Interviewer: What are the starting sequences, and how does the design sit?

The target is a Cupin 2 conserved barrel domain-containing protein from Alphaproteobacteria: MSDNETQRPRFEIFRGADAPTLEECGCMTYEGDAPNLAAMQPRFAEATQARGEYNDVPYRRPGMSLARLWFKSGFPLPLHTHDCECLYYIVAGSVRMGSETLGAGDGFYVGADVPYSYTAGPEGVEILEFRNTDSFNIKVKDKPVEAWEKTVEVMRDASSRWDGENPPVRKMPEKV

The starting 72-residue minibinder: SIRRAIDKIEEELEIAKKMESKFFRKIFLNFLLKKAKRLLDDADDDDDDDDDDDSESLRALIREIRRALRAR

Computed backbone of the complex, before any changes:
């Protein structure tokens, strides 16, 4: 009896144009403590010149969710964890993870509580996030203020280019 | 003092509300929410008449922070 109240429909279509944001659906909870980052608020506010991050959640049901994220060129996603595993798939553009560059068709897997970060590539990135849950956290890992100042400068430089940028679009080759 | 802490949170809230980065704005707003809730717990525990004004200010501040968290 109670299973029917928490189960997904056995079949349904979802439309990307109708997808709410992560915030509107409330599926991601900000947790943890980063006092050095908290102290950097005025620096981030002063440095950031435009918006470079967008998202929506085309599908969210008990035990399954799909989020879409867009980051404009050079966005420095800081080191963080989620309390669930996640499978990531790059639709268009690229990310840089350490010495690796991942482009369209590539992806990565992150287990629960495993820290990861990346920087969006020169065209930005569209990335899908598949989770076996409809509710999860984010905890940003703190670092020394001097390291956060470097991130502030990356934001200043990258965000100066974001007005007028479009998200990357993956296209099939016109001729093979 | 609690009043000084309230004033500082209000100042930082105005900065966060104008921040262009949605990702970092949400992080900073959540830090402010946590701080305001902690201060409210401290003010409520005192039971001083002067603390009634601080508690009311903190509850209003928490509502404002939550409203900012829901903005697009």
């Amino acid at each position: 009896m109670s299973d029917n109240e928490t189960q997904r429909p056995r079949f349904e279509i979802f439309r990307g144009a109708d997808a709410p944001t992560l915030e509107e659906c409330g599926c991601m909870t900000y947790e943890g403590d980063a006092p050095n980052l908290a102290a950097m608020q005025p620096r981030f506010a002063e440095a950031t010149q435009a918006r470079g991050e967008y998202n929506d959640v085309p599908y969210r049901r008990p035990g399954m969710s799909l989020a879409r994220l867009w980051f404009k060129s050079g966005f420095p996603l800081p080191l963080h964890t989620h309390d669930c595993e996640c499978l990531y798939y790059i639709v268009a553009g690229s990310v840089r993870m350490g010495s690796e560059t991942l482009g369209a068709g590539d992806g990565f897997y992150v287990g629960a509580d495993v820290p990861y970060s990346y920087t969006a590539g020169p065209e930005g990135v569209e990335i899908l996030e598949f989770r076996n849950t409809d509710s999860f956290n984010i905890k940003v890992k703190d670092k020394p203020v001097e390291a956060w100042e470097k991130t502030v400068e990356v934001m200043r430089d990258a965000s100066s280019r974001w007005d007028g940028e479009n998200p990357p679009v993956r296209k099939m080759p016109e001729k093979v | 003092s609690i009043r000084r802490a309230i004033d500082k949170i209000e100042e930082e809230l105005e900065i966060a509300k104008k921040m262009e980065s949605k990702f970092f704005r949400k992080i900073f707003l959540n830090f402010l929410l946590k701080k305001a809730k902690r201060l409210l717990d401290d003010a409520d525990d005192d039971d001083d008449d002067d603390d009634d004004d601080d508690s009311e200010s903190l509850r209003a501040l928490i509502r404002e922070i939550r409203r900012a968290l829901r903005a697009r």

Designer: All structures and binding effects here are computed predictions, not laboratory measurements. The binder's second helix lays Phe23, Phe24, Ile27, Phe28 and Phe31 against a largely hydrophobic target surface. Its first helix reaches target Gln41, and the connecting loop runs past target Thr48, Ala50 and Glu53. This design is our first template, the running best against which each variant is compared.

Interviewer: What does p.Lys22Thr do in that loop?

Designer: The predicted effect is neutral. Binder Lys22 forms a salt bridge with target Glu23 but sits near the like-charged Arg51. Threonine gives up the bridge, hydrogen bonds to Arg51 and keeps the backbone hydrogen bond to target Glu53. Gains and losses may cancel, and the template stays.

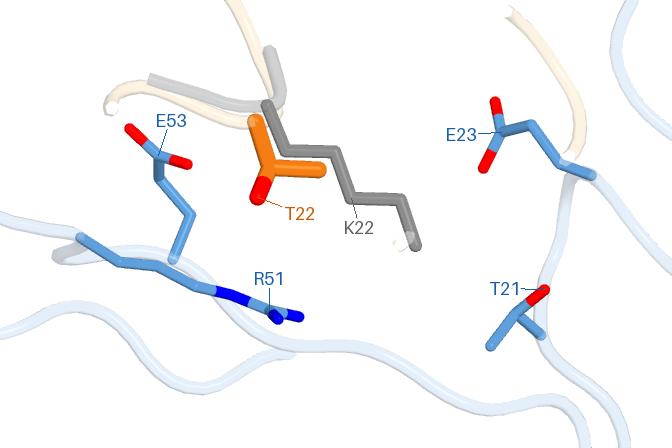
Mutation p.Lys22Thr near target Glu23, Arg51 and Glu53, with the old side chain gray, the new one orange and target residues blue. In every panel, a dashed line is a polar contact in that particular model; only those that persist from model to model count as bonds in the text.

Interviewer: And p.Ser21Val?

Designer: Computed binding is about level. Serine's hydrogen bond to target Glu53 gives way to valine packing against target Thr48, Phe75, Met155 and Trp162. Binder Phe23 meanwhile loses its packing against Glu53 and Phe75, which may offset that. Serine stays.

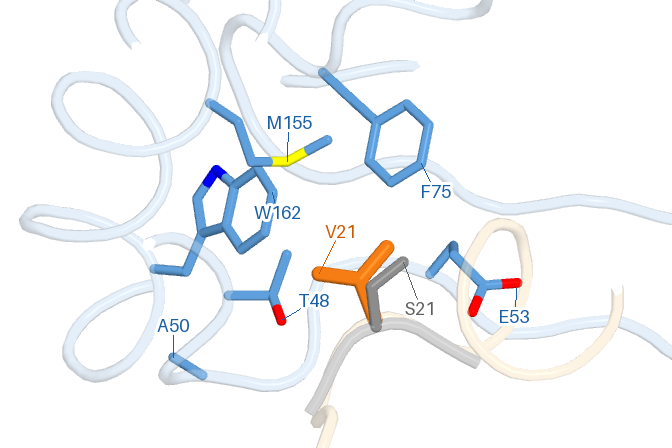
Mutation p.Ser21Val among target Thr48, Glu53, Phe75, Met155 and Trp162.

Interviewer: What about p.Phe23Arg, on the second helix?

Designer: It is predicted to destabilize the complex severely, and is dropped. The phenylalanine nestles among target Glu53, Phe75, Leu77, Pro78 and Ile138. With arginine, no reliable binding arrangement emerges. Burying a charge in such oily surroundings is probably too costly, even with a glutamate nearby.

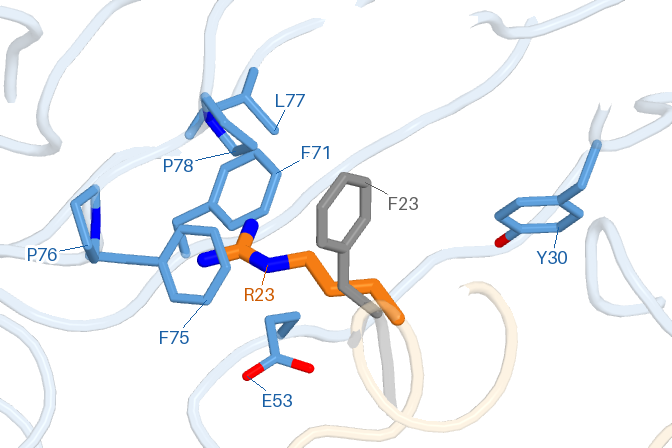
Mutation p.Phe23Arg, overlaid on the earlier design's pose, near target Glu53, Phe75, Leu77 and Pro78.

Interviewer: How does p.Ser21Gly fare?

Designer: Predicted affinity is higher, and this becomes the template. The serine's hydrogen bond disappears, leaving glycine only grazing target Arg51 and Glu53. Binder Lys22 now rests against Arg51, while binder Arg72 loses its salt bridge to target Glu24. These contacts hardly explain the gain. Perhaps glycine permits a loop conformation that serine and valine find awkward.

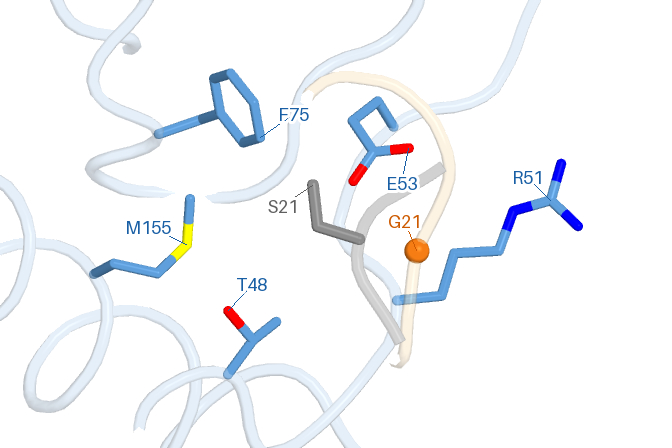
Mutation p.Ser21Gly near target Thr48, Arg51 and Glu53.

Interviewer: What happens with p.Phe24Leu and p.Lys26Arg together?

Designer: The modelled interface holds steady, so neither is kept. The smaller leucine retains target Phe44 but loses Phe75, Pro78 and Met155. Arginine packs against target Glu23 and Tyr30, as lysine does, and adds a salt bridge to Glu23. Binder Arg72 also regains its bridge. Charge pairing might compensate for lost packing, but the two mutations cannot be separated.

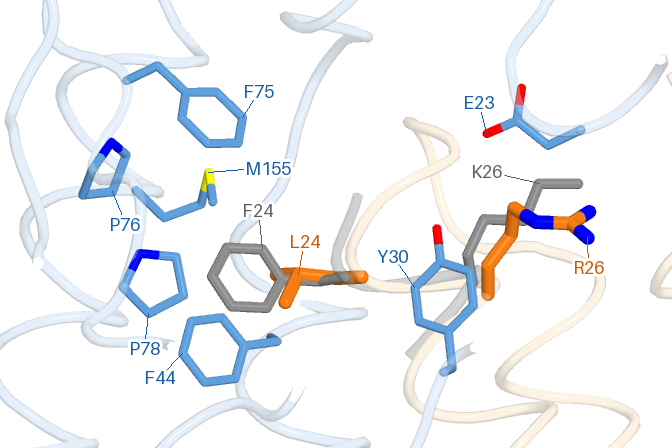
Mutations p.Phe24Leu and p.Lys26Arg beside target Glu23, Tyr30, Phe44 and Phe75.

Interviewer: And p.Arg72Pro, at the binder's end?

Designer: Predicted affinity is essentially unchanged. In this template neither arginine nor proline makes lasting contact with the target, so there seems little to lose. Arginine remains.

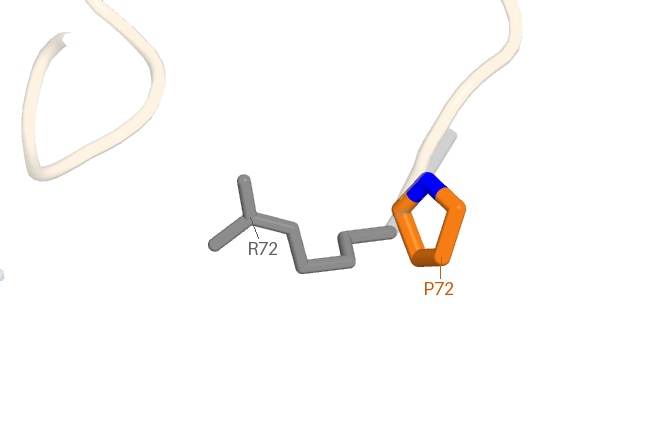
Mutation p.Arg72Pro, with no target residue close enough to draw.

Interviewer: What about p.Glu20Thr with p.Phe28Met?

Designer: Computed binding goes down sharply, and the pair is discarded. In the loop, threonine keeps target Thr48 and Ala50 but loses Gln49. On the helix, methionine keeps target Leu37, Ala38 and Gln41 but loses Phe44. Replacing an aromatic ring with a flexible chain could loosen the hydrophobic core, though either mutation may be responsible.

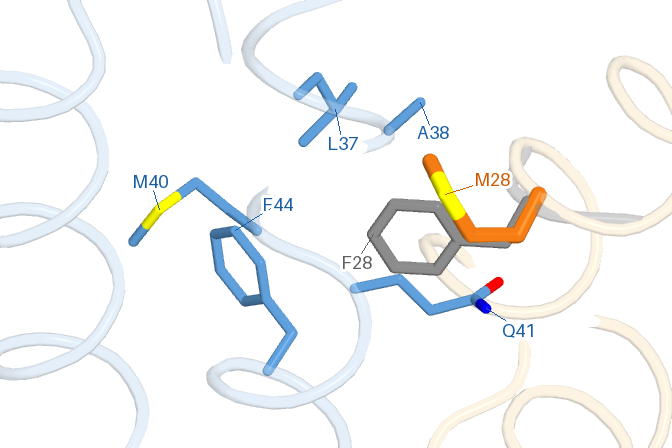
Mutation p.Phe28Met near target Leu37, Ala38, Gln41 and Phe44.

Interviewer: And p.Ala16Phe with p.Gly21Lys?

Designer: The predicted effect is strongly negative, so the template stands. Binder Ala16, on the first helix, only brushes target Gln41, and binder Gly21 lies by target Arg51 and Glu53. With both enlarged, the complex has no dependable placement. Crowding at either site, or lysine's charge near Arg51, could be the cause.

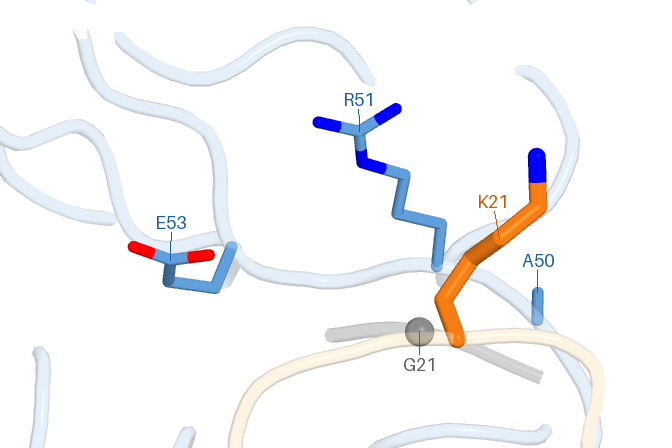
Mutation p.Gly21Lys near target Ala50, Arg51 and Glu53.

Interviewer: What do p.Phe23Trp and p.Phe31Trp do together?

Designer: The modelled interface deteriorates, and the pair is not kept. Binder Trp23 retains the old packing partners and reaches target Phe71, but loses the backbone hydrogen bond to Glu53. Binder Trp31 covers target Ala34, Leu37 and Ala38, as phenylalanine does. Elsewhere some packing is gained, but binder Lys22 loses its salt bridge and binder Lys34 its hydrogen bond to target Gly32. The larger rings may nudge the helix out of position.

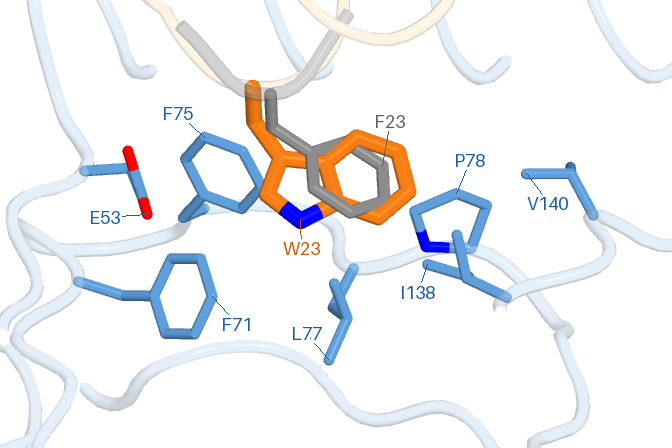
Mutation p.Phe23Trp among target Glu53, Phe71, Phe75, Leu77 and Ile138.

Interviewer: How about p.Ile15Glu with p.Glu20Pro?

Designer: They are predicted to stabilize the complex, and both enter the template. On the first helix, isoleucine scarcely reaches target Gln41 and Ala45, whereas glutamate hydrogen bonds to Gln41 and packs against Pro42 and Ala45. Proline keeps target Thr48 and Ala50, loses Gln49 and may stiffen the loop. Binder Phe28 also gains target Met40, and binder Arg72 pairs with target Glu24 again. Neither mutation can take sole credit.

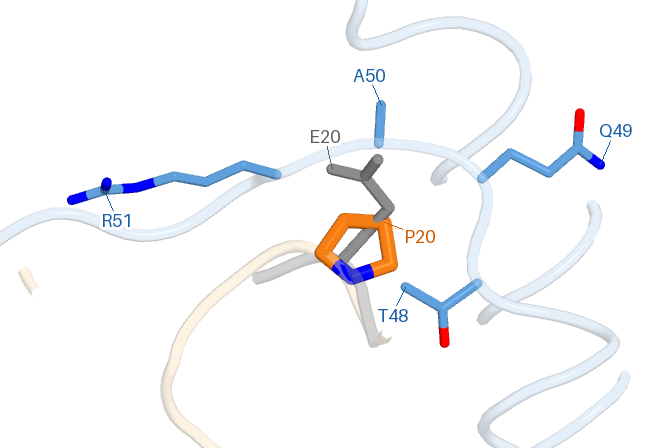
Mutation p.Glu20Pro beside target Thr48, Gln49, Ala50 and Arg51.

Interviewer: What follows from p.Lys22Asp with p.Lys34Arg?

Designer: Computed binding hardly moves, and both lysines stay. Aspartate loses the bridge to target Glu23 and the backbone bond to Glu53, but removes the positive charge near Arg51. Arginine, on the second helix, exchanges a hydrogen bond to target Gly32's backbone for a salt bridge with Asp33. Binder Lys26 also pairs with target Glu53. These polar contacts appear interchangeable.

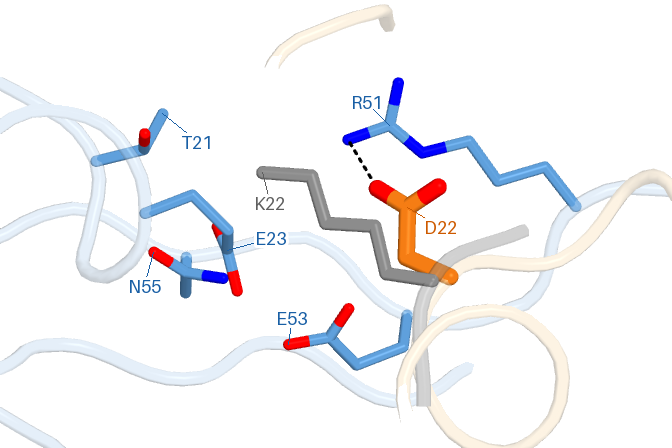
Mutation p.Lys22Asp near target Glu23, Arg51 and Glu53.

Interviewer: And p.Arg38Lys?

Designer: The predicted effect is negligible. Further along the second helix, neither side chain engages the target consistently, and the charge is conserved. The template is unchanged.

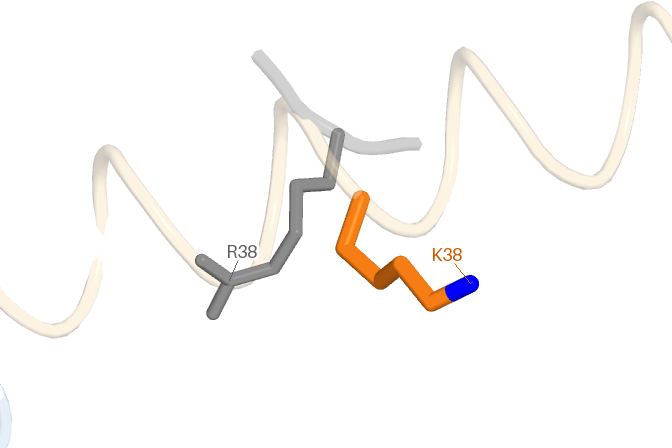
Mutation p.Arg38Lys, with no target residue within drawing range.

Interviewer: What does p.Asn30Ala do?

Designer: Predicted affinity stays about the same. Alanine rests against target Tyr30 just as asparagine does, suggesting that the amide adds little. The mutation is not carried forward.

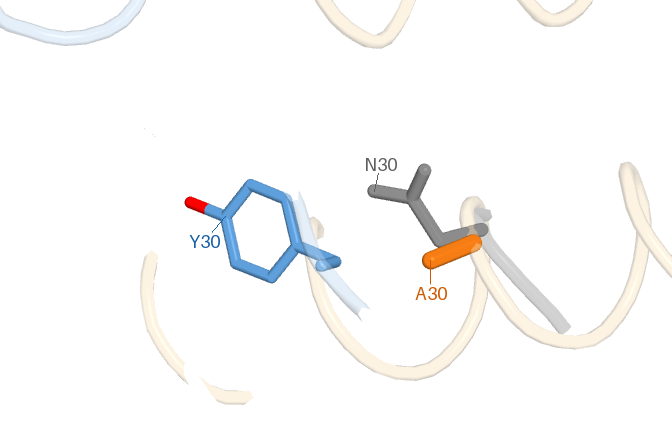
Mutation p.Asn30Ala beside target Tyr30.

Interviewer: What about p.Arg72Pro on the current template?

Designer: The modelled interface neither improves nor deteriorates. This time arginine has a salt bridge with target Glu24, and proline removes it. A bridge from a loose chain end is probably worth little. The template keeps arginine.

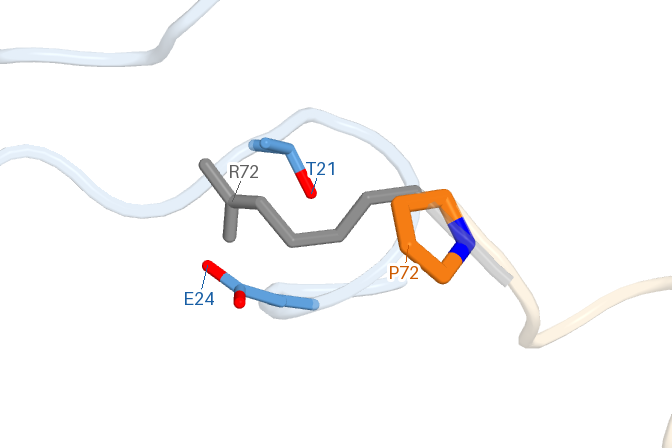
Mutation p.Arg72Pro near target Thr21 and Glu24.

Interviewer: And p.Phe31Trp alone?

Designer: Computed binding is much the same, so phenylalanine stays. Tryptophan keeps target Ala38 but trades Ala34 and Leu37 for Asp33 and Pro35, while binder Phe24 and Ile27 pick up Leu37. This edge seems to have spare room. That points toward binder Trp23 as the trouble in the double tryptophan variant, although the templates differ.

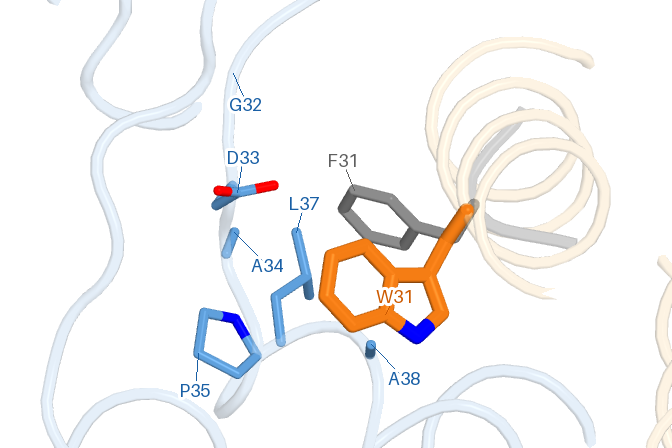
Mutation p.Phe31Trp beside target Asp33, Ala34, Pro35, Leu37 and Ala38.

Interviewer: Which design comes out best overall?

Designer: The one carrying p.Ile15Glu, p.Glu20Pro and p.Ser21Gly. Its predicted affinity is higher than the starting design's, and its interface is modelled with confidence.

Its sequence is: SIRRAIDKIEEELEEAKKMPGKFFRKIFLNFLLKKAKRLLDDADDDDDDDDDDDSESLRALIREIRRALRAR

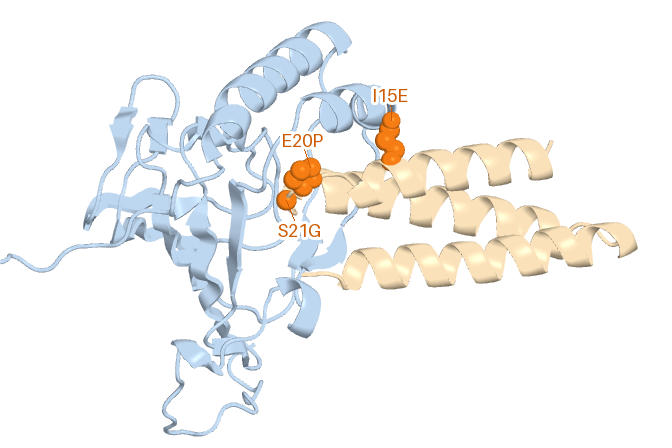
The final complex, with the target pale blue, the binder pale orange and side chains that differ from the start as orange spheres.

Interviewer: So what does this target want from a binder?

Designer: The predictions favor a hydrophobic helix face, anchored by binder Phe23 among target Phe75, Leu77, Pro78 and Ile138. Binder Phe24 and Phe28 meet target Phe44, while binder Ile27 and Phe31 extend the patch. Phenylalanine is the safest choice at binder positions 23 and 28, though the evidence for 28 comes from a paired mutation. Position 31 accepts tryptophan, and 24 accepts leucine, at least alongside binder Arg26.

They also favor glycine at binder position 21, and Pro20 together with Glu15, which hydrogen bonds to target Gln41. Binder positions 22, 30, 34, 38 and 72 tolerate the substitutions tried, and extra salt bridges bring no clear predicted gain. They argue against arginine and probably tryptophan at 23, against pairing Thr20 with Met28, and against placing large side chains at 16 and 21 together.